Student: How does a binder grip a largely greasy surface with charged and polar groups scattered through it? That is the problem posed by this site on a YoeB family toxin from Actinomycetota.

The target is: MSIELFELGTSPQARRTLAGRLPHDVALAAAEFITGPLLDNPRRVGKPLRGEMSGIYSARLGREWRILYEINEHRRAVVALDIRHRPVAYRRN

The starting minibinder is: PDYFKGQTPATIVADLFKVLIGYMKDPKLKKRAEDVYNDVKNNGSKMTVLEILAKDREVIDLVKAD

A model of the two together, with the target as the first chain:
């Protein structure tokens, strides 16, 4: 049984966020997502964003956090771009 | 920028381990997780992606047990 996984990359921002002050449960969820579902099927585990963020995907890490990533189909690669707390604008606007 | 330059599955997973281990409190579980981290850090270039992901699962399980 062989699984064709996407190659994994991380942006400097994602690395800073992971090394920073994430809640423990969010850091754990991010690690599990990045090394599992994201690599297995990056198009299905998140949703494409629109507008200025076109080309970027967003997936949920619990209720309050999002992970942003991009997919490079030519390289069969996915890049974790950032992990963000859900902005107040999404909830209020 | 080239997000893949200087990065391999092993280095990315090792960085994740370092973050998770930093939260650990139980010294025995933490030592076990650190041993896995050092193994991937030192020997990851000799491991397959699947082996690295199995090590990742091992550390995640130790963190959850903490």
């Amino acid at each position: 049984m062989s699984i064709e996984l996407f190659e994994l990359g991380t942006s400097p921002q994602a690395r800073r966020t992971l090394a920073g002050r994430l809640p423990h449960d969010v850091a754990l969820a991010a690690a599990e997502f990045i090394t599992g579902p994201l690599l297995d099927n990056p198009r299905r585990v998140g949703k494409p964003l629109r507008g200025e963020m076109s080309g970027i995907y967003s997936a949920r890490l619990g209720r309050e956090w999002r992970i942003l990533y991009e997919i490079n189909e030519h390289r069969r690669a996915v890049v974790a771009l950032d992990i963000r707390h859900r902005p107040v604008a999404y909830r209020r606007n | 920028p080239d997000y893949f330059k200087g990065q391999t599955p092993a280095t990315i997973v090792a960085d994740l381990f370092k973050v998770l281990i930093g939260y650990m409190k139980d010294p025995k579980l933490k030592k076990r997780a650190e041993d896995v981290y050092n193994d991937v850090k030192n020997n990851g270039s000799k491991m397959t992606v699947l082996e690295i992901l199995a090590k990742d699962r091992e550390v995640i399980d130790l963190v959850k047990a903490d």

Tutor: The binder lays its opening loop against the target's strands, and helices 1 and 3 against its helices. All structures and binding effects here are computed predictions, not laboratory measurements.

Student: What happens with D2K in the loop and I60W in helix 3?

Tutor: The result is a far poorer predicted binder. D2 only grazes target R75, while I60 rests against target E32. Tryptophan may be too bulky there, but the variant has no reliable placement to inspect.

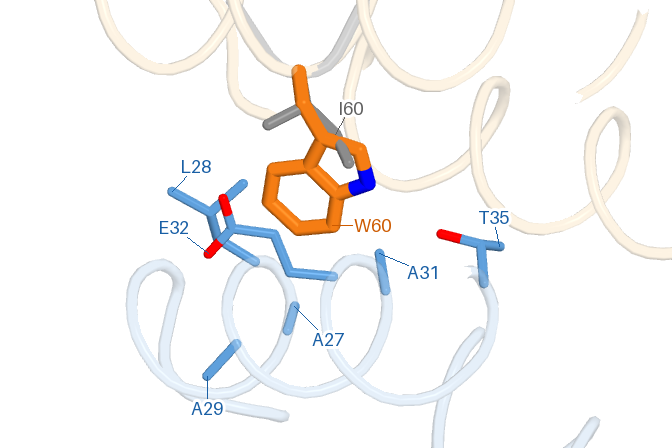
I60W overlaid on the earlier pose near target L28 and E32, with the old side chain gray, the new orange and target residues blue. The close-ups each come from a single predicted structure, whose polar contacts are dashed; a bond that most other predictions lack is treated as absent in the text.

Student: And V13L with L16D, in helix 1?

Tutor: They are predicted to destabilize the complex severely. V13 hardly reaches target T35, but L16 lies against target L18 and A31. No clear pose emerges, plausibly because burying a carboxylate among nonpolar groups is costly.

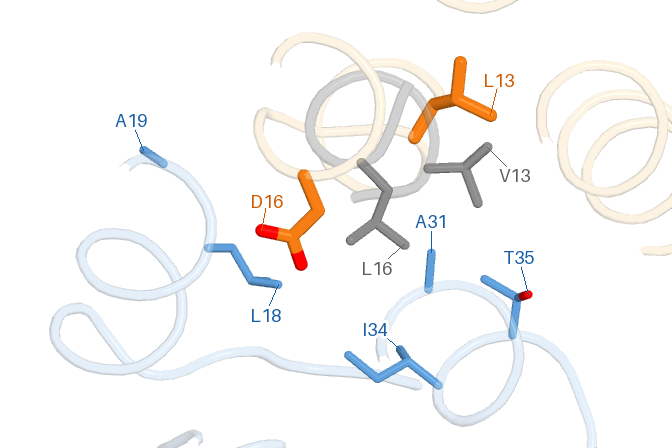
L16D and V13L overlaid on the earlier pose, near target L18, A31 and T35.

Student: What about Y3N and F4E in the loop?

Tutor: Binding is less likely, by the model. Y3 covers target T10, S11, P12, V79 and L81, and F4 spans target strand residues including L8, G9 and A77. N3 finds no lasting partner and E4 only brushes target P12, suggesting that the rings supply important packing.

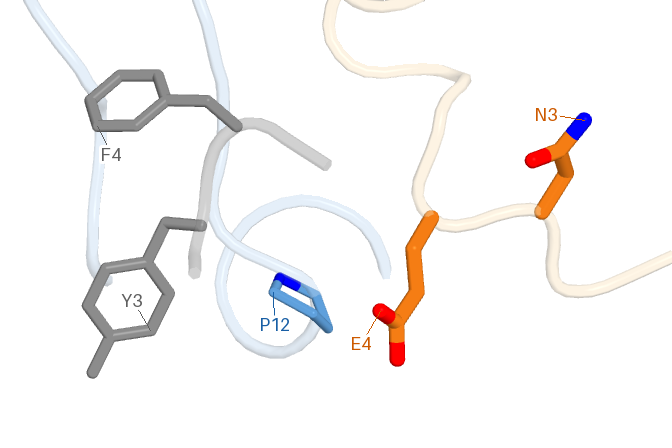
F4E and Y3N near target P12, with the old binder overlaid on the new pose.

Student: How do D2Y and, in helix 3, K64Y fare?

Tutor: They give a much poorer predicted binder, with no dependable pose. K64 leans on target L28 and forms a salt bridge with target E32. Tyrosine lacks that positive charge, though D2Y may also contribute.

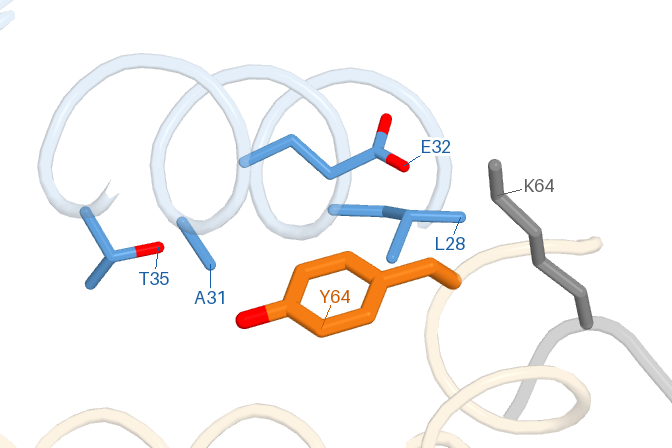
K64Y overlaid on the earlier pose, near target L28 and E32.

Student: Suppose helix 1 takes I12K and L16R?

Tutor: The model makes binding far less likely and settles on no pose. I12 normally meets target L8 and G9, so both edits put charge where hydrocarbon meets a nonpolar surface, a probable mismatch.

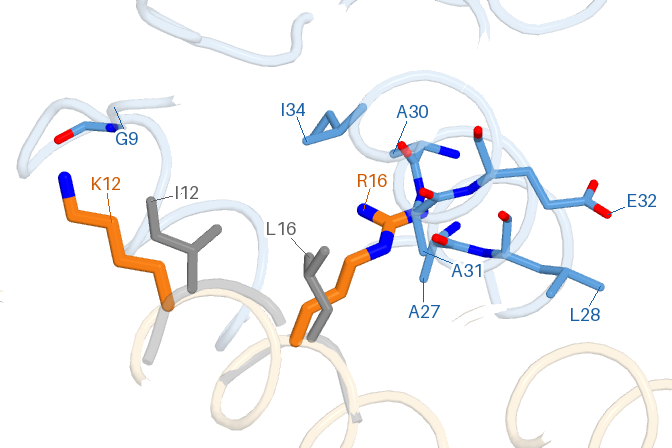
L16R and I12K overlaid on the earlier pose, near target G9 and A31.

Student: What do I12W and I60S do?

Tutor: They are predicted to destabilize the complex. W12 keeps target L8 and reaches target I34, T35 and L39, but little S60 gives up packing against target E32. Binder V19 and L20 also lose contacts, so the ring may be unsettling its helix's fit.

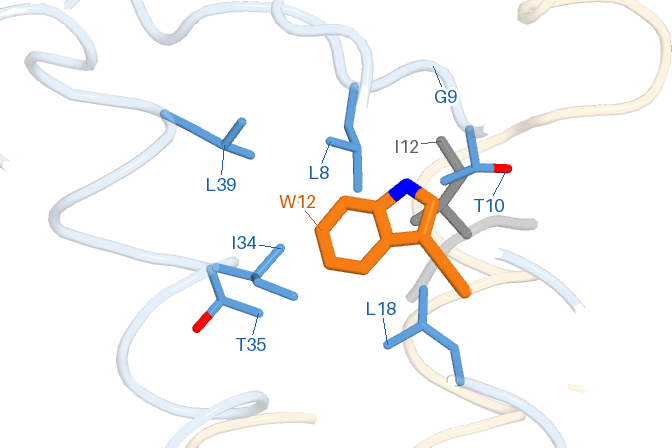
I12W among target L8, I34, T35 and L39.

Student: And F4M with K64E?

Tutor: That variant is a far poorer predicted binder, and its placement is uncertain. Methionine removes the flat ring from the target's strands, and glutamate would face target E32 with a like charge. Either could be responsible.

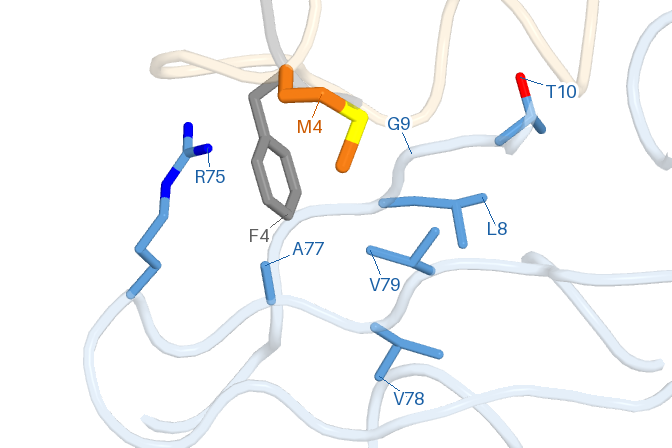
F4M beside target L8, R75 and V79.

Student: What follows from Y3I and I60N?

Tutor: Binding becomes much less likely, by the model. The ring against target P12 and V79 is gone, and the side chain against target E32 turns polar. Without a trustworthy pose, lost packing is only an inference.

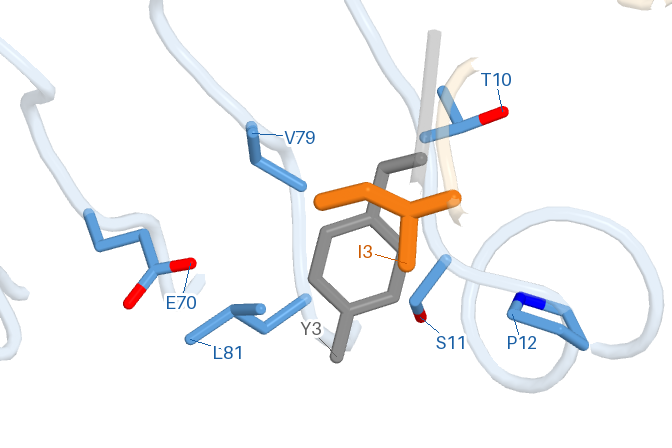
Y3I beside target P12, V79 and L81.

Student: How about P1S at the loop's tip and V19W in helix 1?

Tutor: This is a better predicted binder, and it replaces the start as the parent sequence. Position 1 has no stable contact either way, and W19 trades valine's packing on target L18 for a light touch on target G20 and R21. Elsewhere, Y3 gains a backbone hydrogen bond to target T10, while binder Q7 loses hydrogen bonds. These mixed changes don't clearly explain the gain.

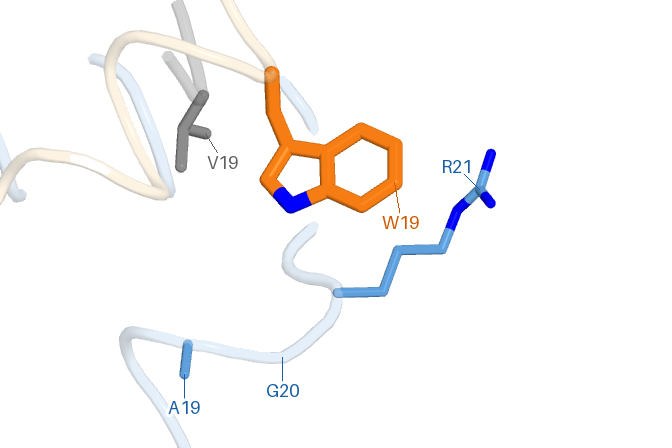
V19W near target G20 and R21, with the old binder overlaid on the new pose.

Student: From that parent, what do F4Y and I12V give?

Tutor: A poorer predicted binder. Y4 hydrogen-bonds to target R75 but leaves target E7, L8 and G9. The shorter V12 keeps target L8 while losing target G9 and T10. The new bond may not repay the lost packing.

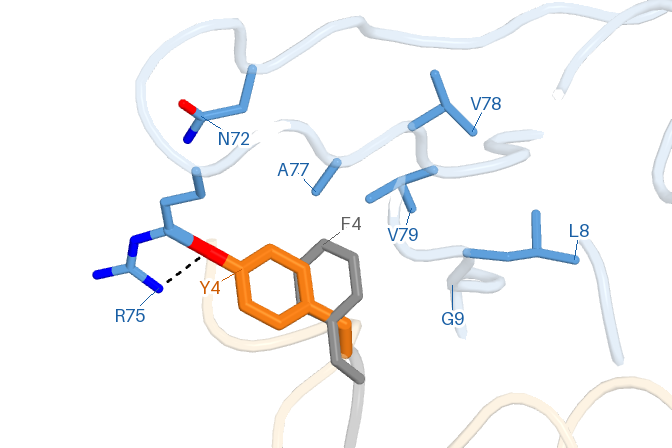
F4Y beside target R75, A77 and V79.

Student: And D15F with W19V, both in helix 1?

Tutor: They are predicted to stabilize the complex greatly, and both enter the parent sequence. D15 meets only target A19, whereas F15 spreads across target R15, L18 and A19. The restored V19 returns to target L18. Fuller cover of this patch probably helps, though the step doesn't separate the edits.

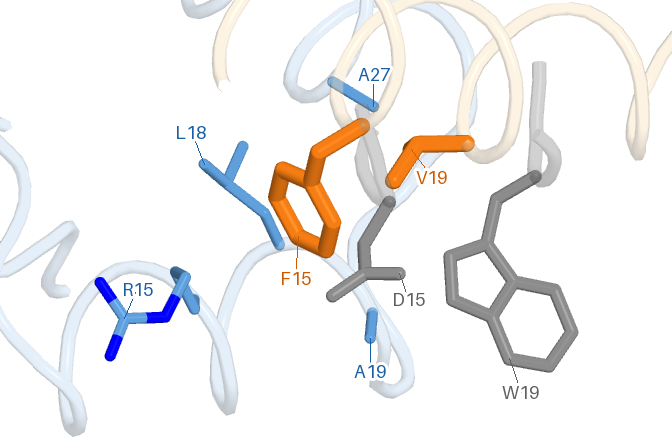
W19V and D15F near target R15, L18 and A19, with the old binder overlaid on the new pose.

Student: What of I12M and L20G in the same helix?

Tutor: By the model, the variant is far less likely to bind, and it has no convincing pose. L20 fits against target A27, L28 and A31. Glycine removes that side chain and may loosen the helix, while flexible methionine may fit target L8 and G9 less well.

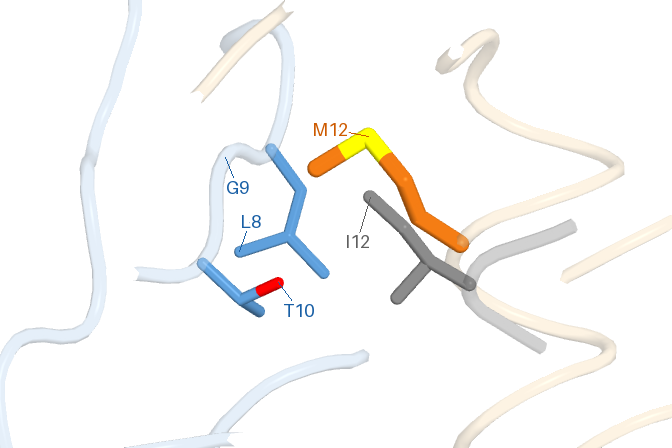
I12M beside target L8, G9 and T10.

Student: Suppose helix 3 takes R57K and I60Y?

Tutor: The pair is predicted to destabilize the complex sharply, leaving its arrangement unresolved. Both original residues meet target E32, R57 through a salt bridge. Lysine keeps the charge but has less reach, and tyrosine may crowd the site.

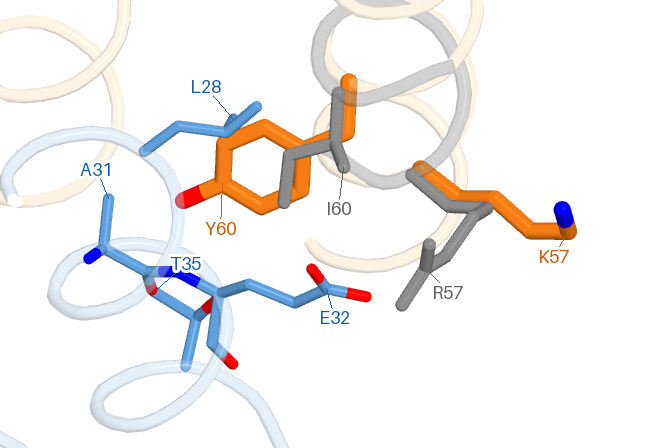
I60Y and R57K near target E32 and T35.

Student: How do D56T and K64R compare, also in helix 3?

Tutor: Predicted binding is about unchanged, so the parent sequence stays. T56 still touches target T35 without aspartate's hydrogen bond, and R64 keeps both the contact with target L28 and the salt bridge to target E32. That hydrogen bond looks dispensable.

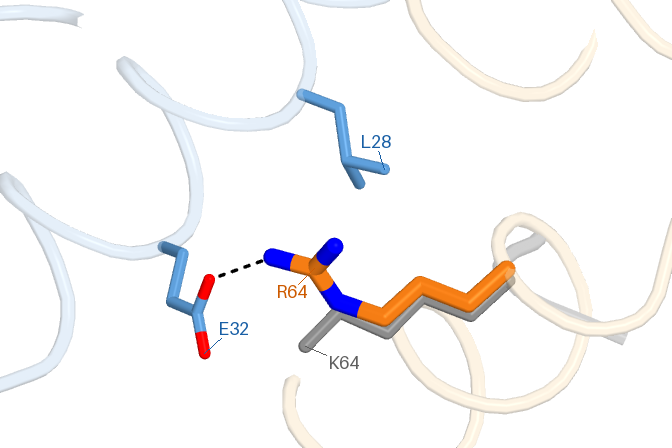
K64R beside target L28 and E32.

Student: And L16I with D56P?

Tutor: They make a poorer predicted binder. I16 still meets target A31, and P56 meets target T35 without the hydrogen bond. The contacts explain little, but proline may strain helix 3, or isoleucine's branching may fit less well.

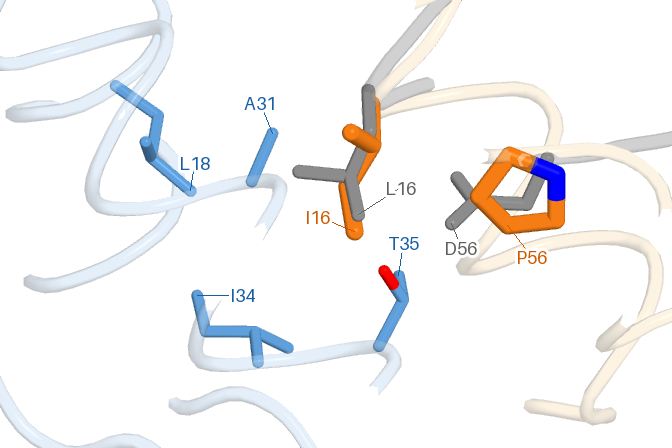
L16I and D56P near target A31 and T35.

Student: What happens with D56M and I60L?

Tutor: Binding is more likely, by the model, and both edits join the parent sequence. M56 lies against target T35 with no hydrogen bond, and L60 stays on target E32. The partners are the same, so a snugger nonpolar fit or a steadier helix is a plausible reason.

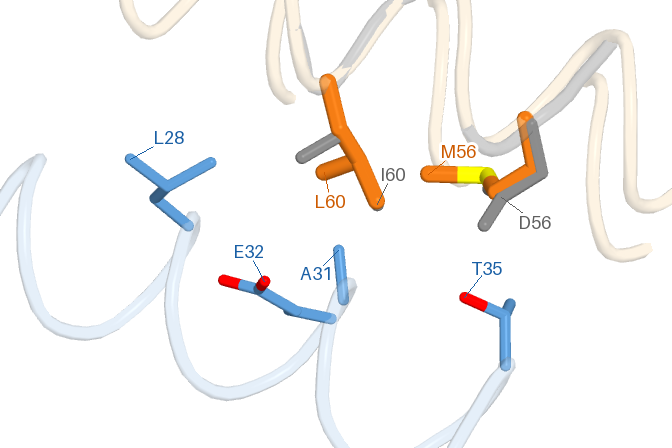
I60L and D56M near target E32 and T35.

Student: What about F4H and F15E?

Tutor: The result is a much poorer predicted binder. H4 loses its hold on the strands, and E15 retains target A19 but not target R15 or L18. Both patches seem to prefer a nonpolar ring.

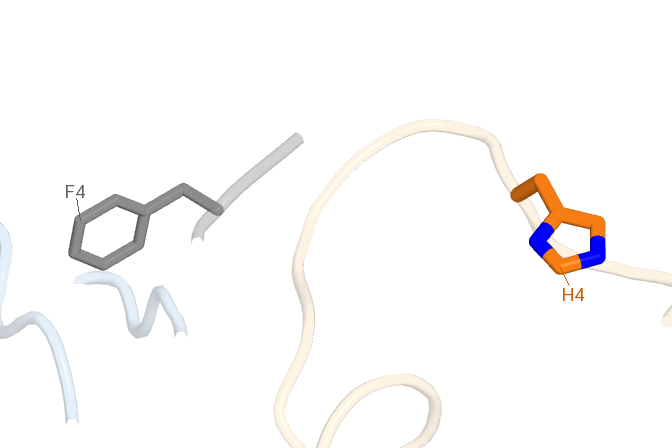
F4H with the old binder overlaid on the new pose and no target residue near enough to draw.

Student: And L53Q with K64R, in helix 3?

Tutor: They are predicted to destabilize the complex. Q53 exchanges leucine's packing on target L39 for hydrogen bonds to target D40 and the backbone of target T35, while R64 keeps the salt bridge. Since K64R is tolerated alongside D56T, suspicion falls on L53Q, whose new bonds must compete with water.

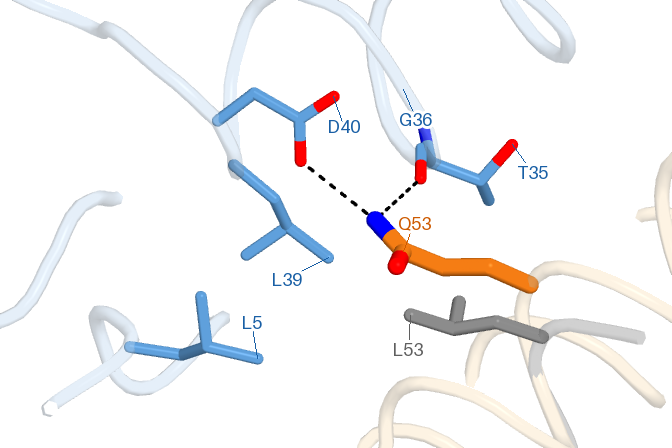
L53Q among target T35, L39 and D40.

Student: Which design comes out best overall?

Tutor: The one carrying P1S, D15F, D56M and I60L, a far better predicted binder than the start, with a confidently modelled interface.

Its sequence is: SDYFKGQTPATIVAFLFKVLIGYMKDPKLKKRAEDVYNDVKNNGSKMTVLEILAKMREVLDLVKAD

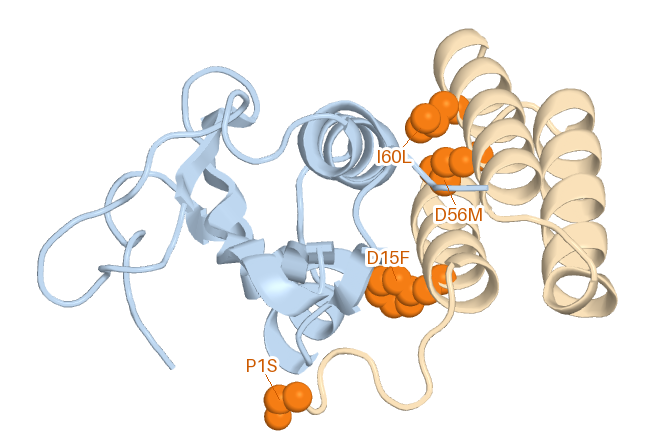
The whole final complex, with the target pale blue, the binder pale orange and side chains that differ from the start as orange spheres.

Student: So what does this target want from a binder?

Tutor: The edits come in pairs, so individual preferences are inferred. The predictions favor aromatic Y3 and F4 against the strands, with Q7 hydrogen-bonding to target T10 and R15. Along helix 1 they favor a nonpolar face of I12, F15, L16, V19 and L20, followed by Y23 bonding to the target's backbone.

In helix 3 they favor aliphatic L53, M56 and L60, and a positive charge at 64 facing target E32, with R57 now hydrogen-bonding to target T35. They disfavor charges on the nonpolar face, rings or small polar residues at 60, glycine or proline within the contacting helices, and giving up packing to gain a hydrogen bond.